The target is the lichenan-specific phosphotransferase enzyme IIA component from Holdemania filiformis.

Target sequence: MKMNQRDQKEMLNCSLEIIMHAGNARELCMAAVKKAMSNEMDEANAKLQEARVEFTEAHQSQTKLLTENAQAVSAEKVGIIPDILMVHAQDHFNAAYIDIDFSGLIIGLYQEVNALKEEIKELKTK

Starting binder: SPSGEYTRGDRILHAAKRFMMRNGLLQNRRIARALLPALEDPDDEEARRAFFSEIREAMRARQ

Co-folded model of the target and the binder:
Amino acid sequence: MKMNQRDQKEMLNCSLEIIMHAGNARELCMAAVKKAMSNEMDEANAKLQEARVEFTEAHQSQTKLLTENAQAVSAEKVGIIPDILMVHAQDHFNAAYIDIDFSGLIIGLYQEVNALKEEIKELKTK
Amino acid sequence: SPSGEYTRGDRILHAAKRFMMRNGLLQNRRIARALLPALEDPDDEEARRAFFSEIREAMRARQ
């Protein structure tokens, strides 16, 4: 069973887009957490939101590819034959989702830690 | 999901999508037909159940 050249190129393009957007999301998550560690909470939340936008792009690419495949296979055409790059892209997708989830929790934790640090400073000046 | 939001249904489907890629199920016509309604509305539990049922049947047939 053999995919045509157009479908091979589309699968490659989708895999690269997922890797790129998932990678961008993960970088933004790391930057967001670092901003929260320095009590730059508005910028931390802005970077986390940028990460969610990047993840949405990766999700849309995956959904488009899988929808087109399911439509083709339902119409008795040859569907996607996944390669190692496509499988690797799914691992990046999953990692980005996890990073976004945990980064949100970590940023929330630093919000509380930073507030407590300020209370301790105020107590020490009395 | 229709709003673009990544929902609980999207998460459940992600595991199945990855499984299909790793197990050569993207060519399966019955699974493809069941997947389309689930992709359209990932939070439709009945569509998801029908989709997972087709995966289960495909794996049983391999034994």
């Amino acid at each position: 069973m053999k995919m045509n050249q157009r479908d091979q190129k589309e699968m490659l393009n989708c895999s690269l887009e997922i890797i790129m957007h998932a990678g961008n999301a993960r970088e933004l998550c790391m930057a967001a957490v670092k901003k929260a560690m320095s009590n730059e909470m508005d910028e931390a939340n802005a970077k986390l939101q940028e990460a969610r936008v990047e993840f949405t792009e990766a999700h849309q690419s995956q959904t488009k590819l899988l929808t087109e495949n399911a439509q083709a296979v339902s119409a008795e055409k040859v569907g996607i034959i996944p390669d190692i790059l496509m499988v690797h892209a799914q691992d990046h997708f999953n990692a980005a989702y996890i990073d976004i989830d945990f980064s949100g929790l970590i940023i929330g934790l630093y919000q509380e830690v930073n507030a407590l640090k300020e209370e301790i400073k105020e107590l020490k000046t009395k | 999901s229709p709003s673009g939001e990544y929902t609980r249904g999207d998460r459940i489907l992600h595991a199945a999508k990855r499984f299909m890629m790793r197990n050569g199920l993207l060519q399966n016509r019955r699974i493809a037909r069941a997947l389309l309604p689930a992709l359209e509305d990932p939070d439709d539990e009945e569509a998801r159940r029908a989709f997972f049922s087709e995966i289960r049947e495909a794996m049983r047939a391999r034994q």

All structures and binding outcomes here were computed with a model, and none was measured.

The first variant changed Lys17 to Ile in the binder's first helix, where the lysine hydrogen-bonded to target Gln62 and rested against Leu66. Predicted affinity was higher, and this became the baseline. Isoleucine gave up the hydrogen bond but kept the Leu66 contact, while binder His14 shifted from target Phe93 toward Gln62. A nonpolar side chain probably suited the leucine better than a charged one.

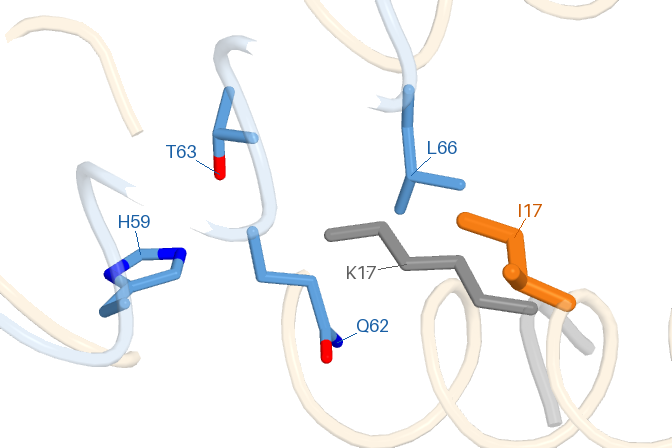
Lys17 to Ile near target Gln62 and Leu66, with the old side chain gray, the new one orange and target residues blue. Here and below, any dashes link polar atoms that lie close in one sampled model; the description keeps to bonds found in a majority of the models.

Next came His14 to Thr with Leu26 to Asn. The histidine hydrogen-bonded to target Gln62, while the leucine, in the loop after the first helix, lay against target Ile80 and Pro82 and bonded to Asn69 through its backbone. This was a poorer predicted binder. Thr14 hardly reached the target, and Asn26 traded the Ile80 packing and Asn69 bond for a bond to the Ile80 backbone. Either loss could have been responsible.

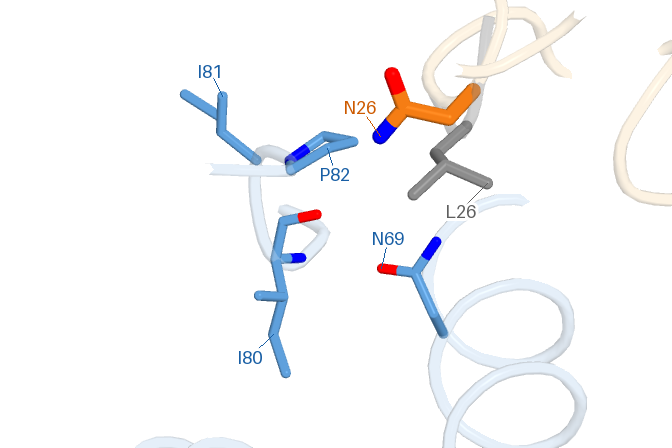
Leu26 to Asn, with target Asn69, Ile80 and Pro82.

In the binder's second helix, Ala32 sat against target Ala70 and Val73. Changing Ala32 to Val was expected to hurt badly, and the model could not place the binder reliably. Valine branches right next to the backbone, which may be hard to accommodate where helices meet closely.

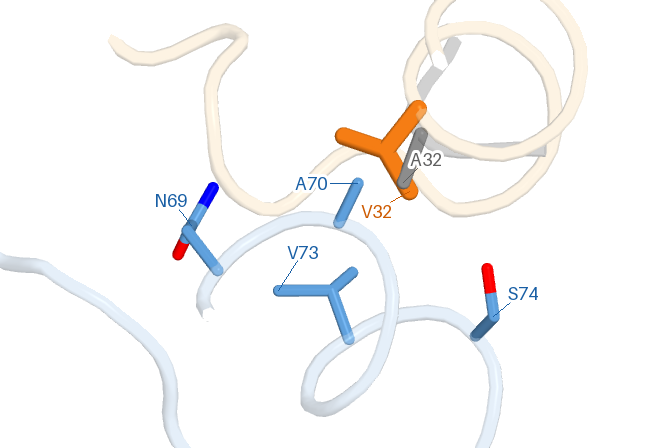
Ala32 to Val beside target Ala70 and Val73.

Further along that helix, Leu39 to Tyr replaced a side chain nestled against target Leu66 and Thr67. The variant was predicted to bind more weakly. Tyrosine kept Leu66 but touched Thr63 in place of Thr67, suggesting that the ring did not fit the leucine's spot.

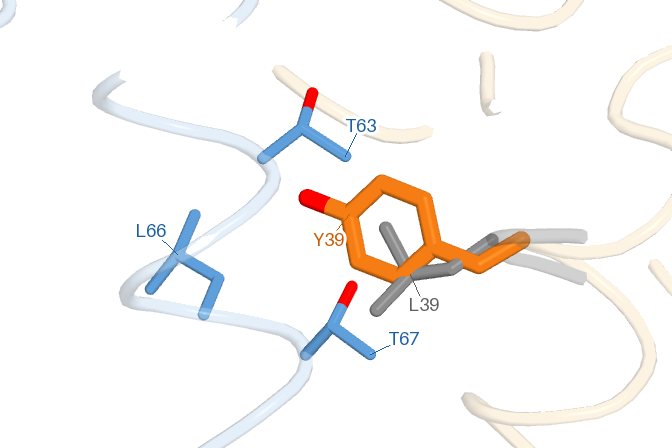
Leu39 to Tyr, with target Thr63, Leu66 and Thr67.

Leu39 to Ser put a small polar residue at the same Leu66 and Thr67 contact. Predicted affinity was far lower, with no trustworthy binding arrangement. Serine presumably left this largely nonpolar patch uncovered.

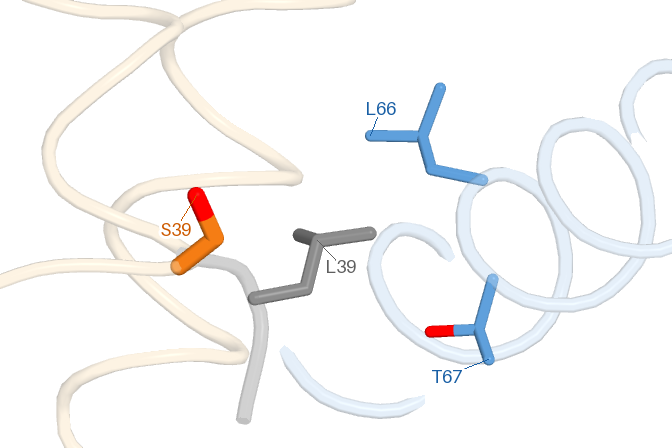
Leu39 to Ser, overlaid on the baseline pose near target Leu66 and Thr67.

Ile17 to Thr and Leu39 to Glu together altered two binder residues that touched target Leu66. The result was expected to be a much weaker binder, and its position on the target was uncertain. Both substitutions brought polar groups to a hydrophobic contact, although their effects could not be separated.

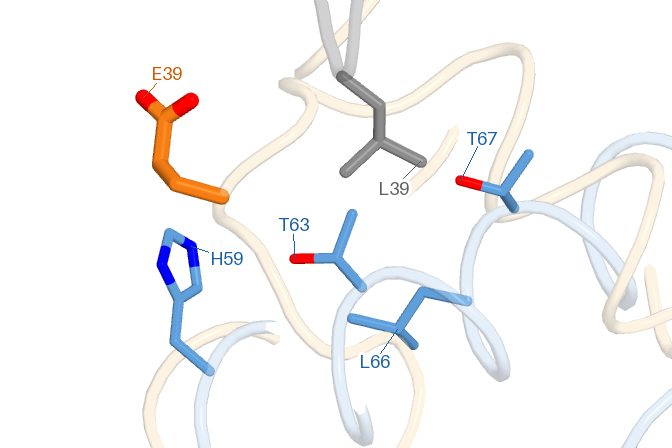
Leu39 to Glu, overlaid on the baseline pose near target Leu66 and Thr67.

Another variant paired Arg18 to Phe, at a first-helix position lying against target Gln90, with Leu39 to Val at the Leu66 and Thr67 patch. It was a far poorer predicted binder and had no dependable pose. Valine may have been too short to stand in for leucine, but the phenylalanine could also have contributed.

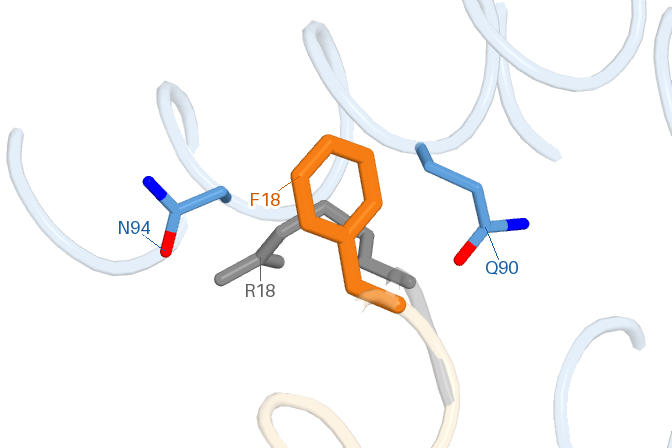
Arg18 to Phe, with target Gln90 and Asn94.

Arg11 to Thr was then combined with Gln27 to Ser. The first-helix arginine lay along target Tyr97 and hydrogen-bonded to it, while the loop glutamine touched target Met1 and Gly79 and bonded to the backbone of Gly79 and Ile80. Predicted affinity was lower. Thr11 only grazed Tyr97 and Ser27 only grazed Val73, so both seemed too short to keep the original interactions.

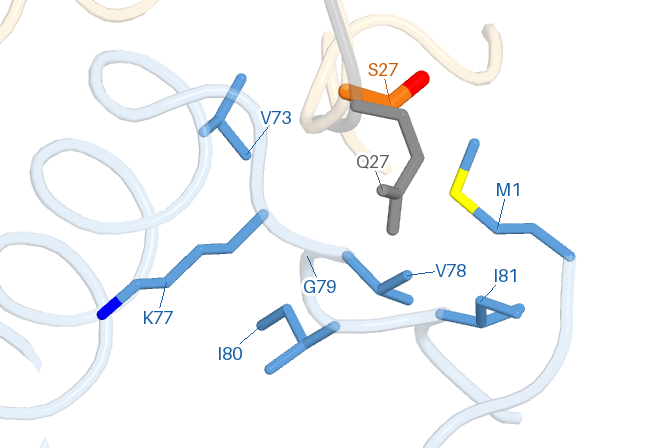
Gln27 to Ser, with target Met1, Val73, Gly79 and Ile80.

Ala32 to Gly removed the binder's methyl group from beside target Ala70 and Val73. This was expected to hurt, though less than valine had. Glycine made only faint contact, so the methyl probably provided useful packing. Glycine also tends to destabilize helices.

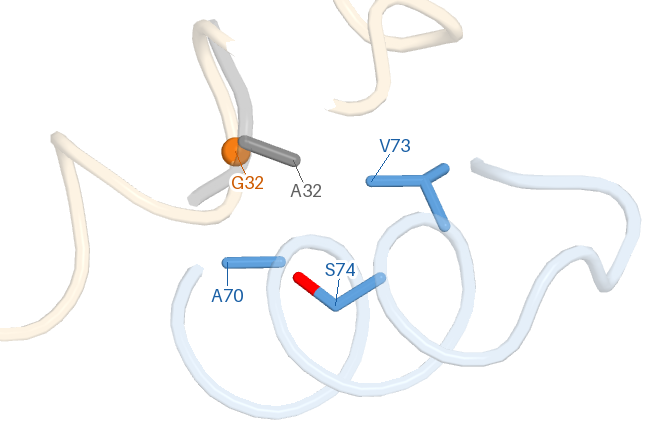
Ala32 to Gly near target Ala70, Val73 and Ser74.

Ala32 to Asn came with Leu36 to Arg, one helical turn away, where the leucine contacted target Ala70 and Gln71. The pair was predicted to bind more weakly. Both new residues kept their predecessors' partners, so the contacts did not explain the drop. Burying polar groups around target Ala70 may have carried a cost.

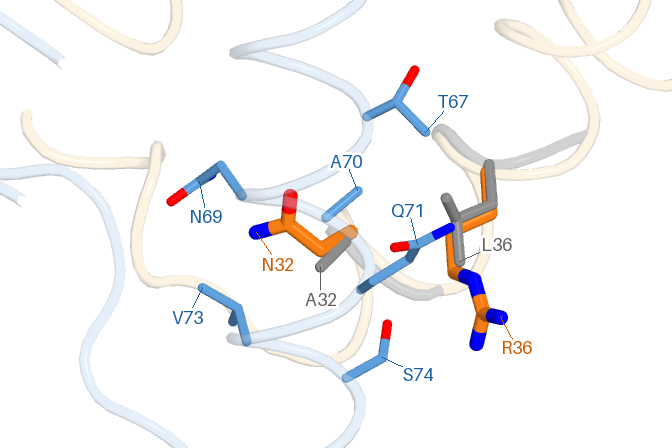
Ala32 to Asn and Leu36 to Arg, with target Ala70, Gln71 and Val73.

The next variant carried Asp10 to Glu and Arg33 to Met. The aspartate only brushed target His59, whereas the second-helix arginine leaned on target Ser74 and hydrogen-bonded to its backbone. Predicted affinity was much lower. Glu10 found no lasting partner, and Met33 touched Ser74 without the bond. Elsewhere, binder Tyr6 lost target Phe93 and His14 lost Gln62, but other contacts formed, leaving the size of the drop hard to explain.

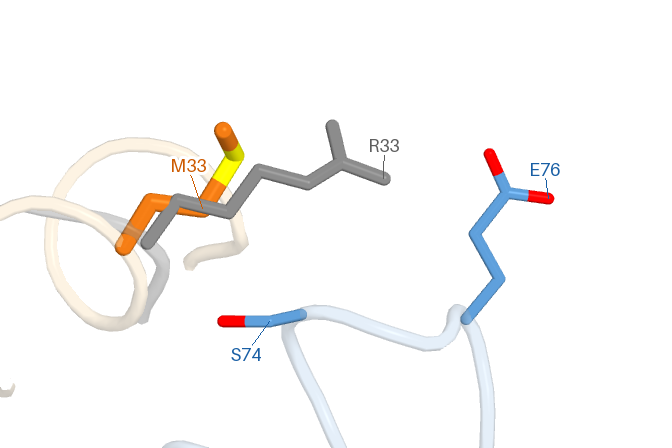
Arg33 to Met, with target Ser74 and Glu76.

Arg11 to Lys and Arg18 to Met replaced the binder arginines lying against target Tyr97 and Gln90, respectively. This was a better predicted binder, and both substitutions entered the baseline. Lys11 stayed against Tyr97, exchanging the hydrogen bond for a salt bridge to target Asp101, and Met18 kept the Gln90 contact. Binder His14 also gained hydrogen bonds to target Gln90 and Asn94 and touched Phe93. The salt bridge and this polar network may both have helped, but neither substitution was tested alone.

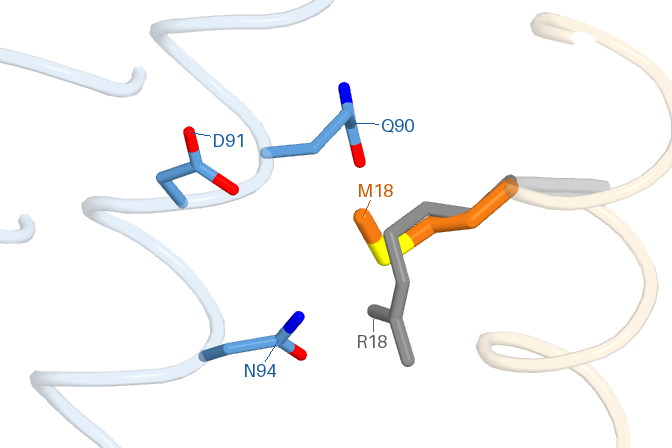
Arg18 to Met, with target Gln90, Asp91 and Asn94.

His14 to Tyr changed the binder residue that now hydrogen-bonded to target Gln62, Gln90 and Asn94 while touching Phe93. It was expected to be a weaker binder. Tyrosine lay against His59, Gln62, Leu66 and Phe93 and bonded to Thr63, but made none of the histidine's hydrogen bonds. The extra packing apparently did not make up for them.

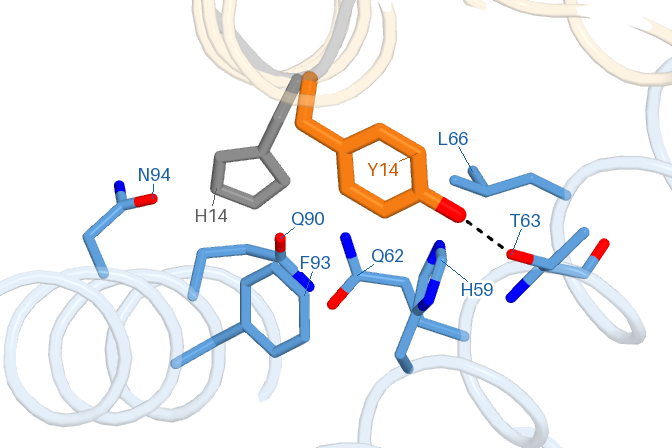
His14 to Tyr among target His59, Gln62, Thr63, Leu66 and Phe93.

His14 to Asn, at that same polar cluster, was paired with Leu35 to Phe, where the second-helix leucine scarcely reached target Ala70. The variant was predicted to bind more tightly and became the baseline. Asparagine, whose amide can both donate and accept hydrogen bonds, preserved the links to target Gln62, Gln90 and Asn94 and the Phe93 contact. Phe35 joined binder Ile17 and Leu39 around target Leu66. Fuller coverage of that leucine was a plausible reason, though the gain belonged to the pair.

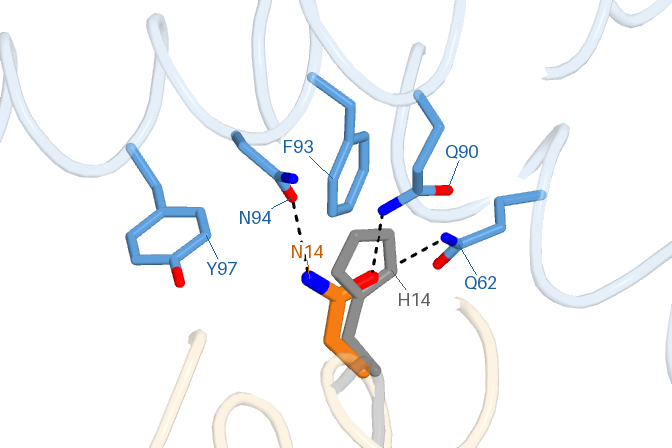
His14 to Asn, with target Gln62, Gln90, Phe93 and Asn94.

Near the binder's N-terminus, Tyr6 to His accompanied Asp10 to Asn. The tyrosine sat among target Phe55, His59, Phe93 and Tyr97, while the aspartate made little contact. Predicted affinity was far lower. His6 kept Phe55 and Tyr97, touched Ile100 and bonded to Asp101, but lost His59 and Phe93, and Asn10 stayed peripheral. Poorer filling of the aromatic cluster seemed the likelier cause.

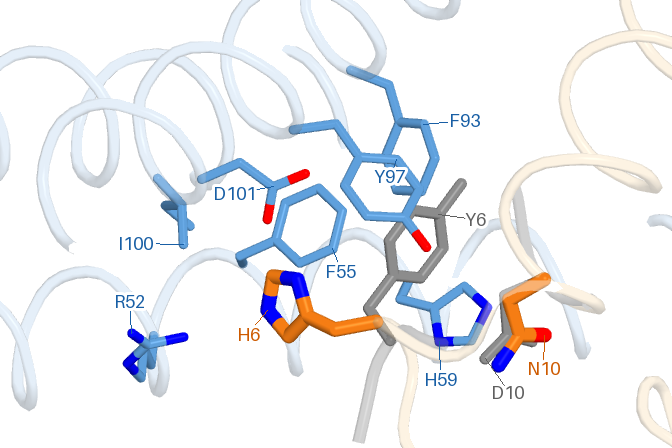
Tyr6 to His and Asp10 to Asn, with target Phe55, His59, Phe93, Tyr97 and Asp101.

Leu39 to Phe revisited the contact with target Leu66 and Thr67, now with binder Phe35 nearby. It was expected to hurt considerably. The ring lost both partners and touched only Thr63, the residue tyrosine had also reached. Hydrophobicity alone was apparently not enough, and leucine's shape seemed to matter.

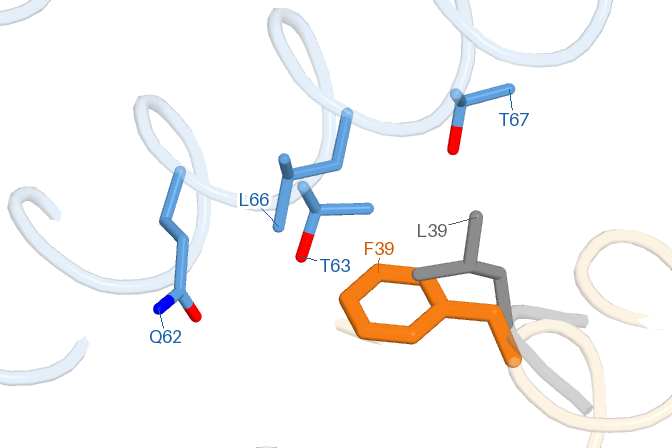
Leu39 to Phe, with target Thr63, Leu66 and Thr67.

Ile17 to Gln with Leu39 to His again changed two of the binder's contacts with target Leu66. This variant was predicted to bind much more weakly, and no convincing complex emerged. As with threonine and glutamate at these positions, added polarity probably disrupted the hydrophobic cluster.

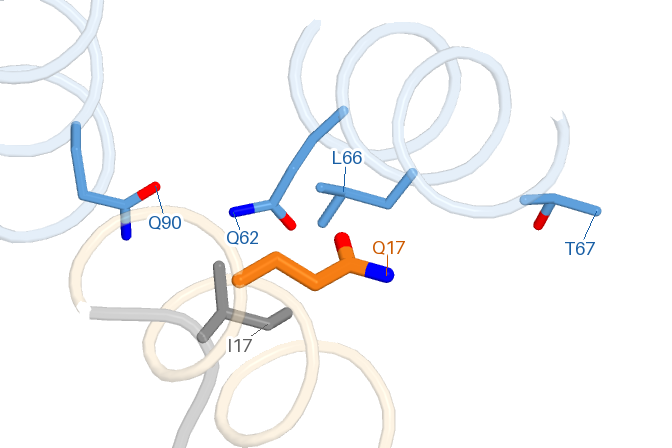
Ile17 to Gln, overlaid on the baseline pose near target Gln62 and Leu66.

Met21 to Leu was tried with Leu36 to Phe. The first-helix methionine contacted target Pro82, Met86 and Val87, and the leucine contacted Thr67, Ala70 and Gln71. The outcome was a much poorer predicted binder. Leu21 swapped Val87 for Gln90, Phe36 lost Ala70, and binder Asn14 lost its bond to Gln90. Both substitutions stayed nonpolar, which pointed to a shape mismatch at one or both sites.

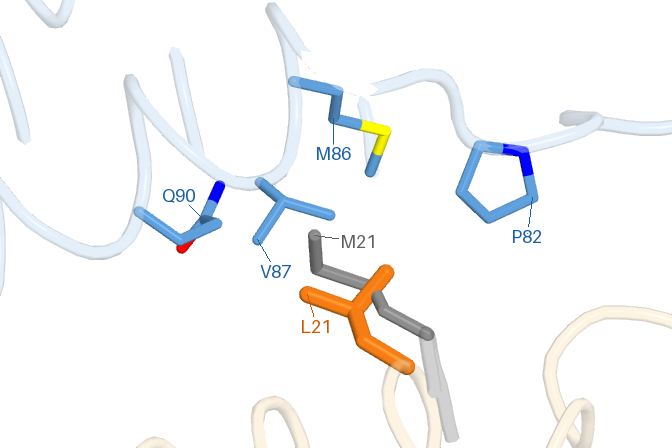
Met21 to Leu, with target Pro82, Met86, Val87 and Gln90.

Ile17 to His and Ala32 to Ile altered the binder's contacts with target Leu66 and with Ala70 and Val73, respectively. Predicted affinity was far lower, and the binder could not be positioned with confidence. Isoleucine branches like valine, which alone had a similar effect at position 32, but the more polar histidine may have added to the loss.

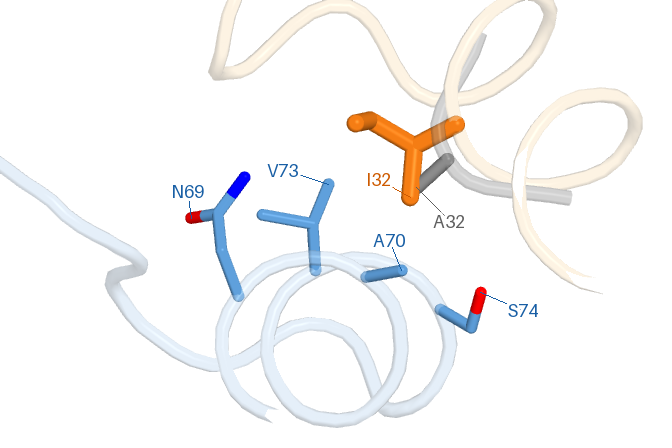
Ala32 to Ile beside target Ala70 and Val73.

The best design overall carried Arg11 to Lys, His14 to Asn, Lys17 to Ile, Arg18 to Met and Leu35 to Phe. It was a far better predicted binder than the starting design, with a confidently modelled interface.

Final binder: SPSGEYTRGDKILNAAIMFMMRNGLLQNRRIARAFLPALEDPDDEEARRAFFSEIREAMRARQ

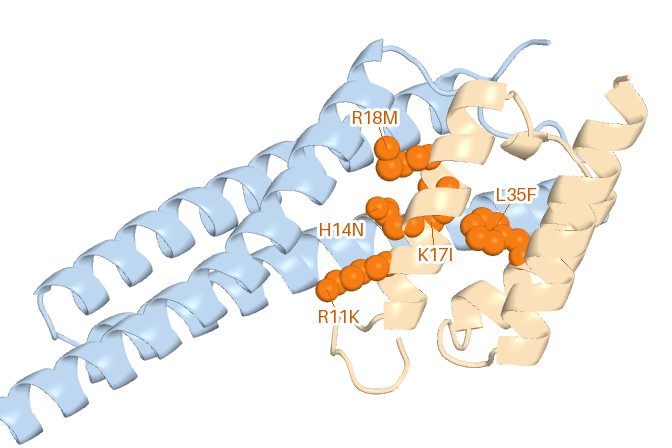
The final complex, with the target pale blue, the binder pale orange and side chains that differ from the start as orange spheres.

The predictions favored nonpolar coverage of target Leu66 by binder Ile17, Phe35 and Leu39. Position 39 looked especially selective, since every variant that replaced its leucine had lower predicted affinity. Against target Ala70 and Val73, position 32 did best as alanine, with glycine less favorable and the branched valine and isoleucine worth avoiding.

The other preferences rested mostly on paired substitutions and were less certain. They favored a compact hydrogen-bonding residue such as Asn14 for target Gln62, Gln90 and Asn94, with Met18 alongside, Tyr6 in the target's aromatic cluster, and a long, positive Lys11 reaching across target Tyr97 to Asp101. They also supported keeping Met21 and Leu26 around target Pro82, Gln27 at the Gly79 and Ile80 backbone, and Arg33 and Leu36 along the second helix. The main things to avoid were polar groups on the nonpolar patches, rings at positions 14 and 39 that displaced existing contacts, and side chains too short to reach their partners.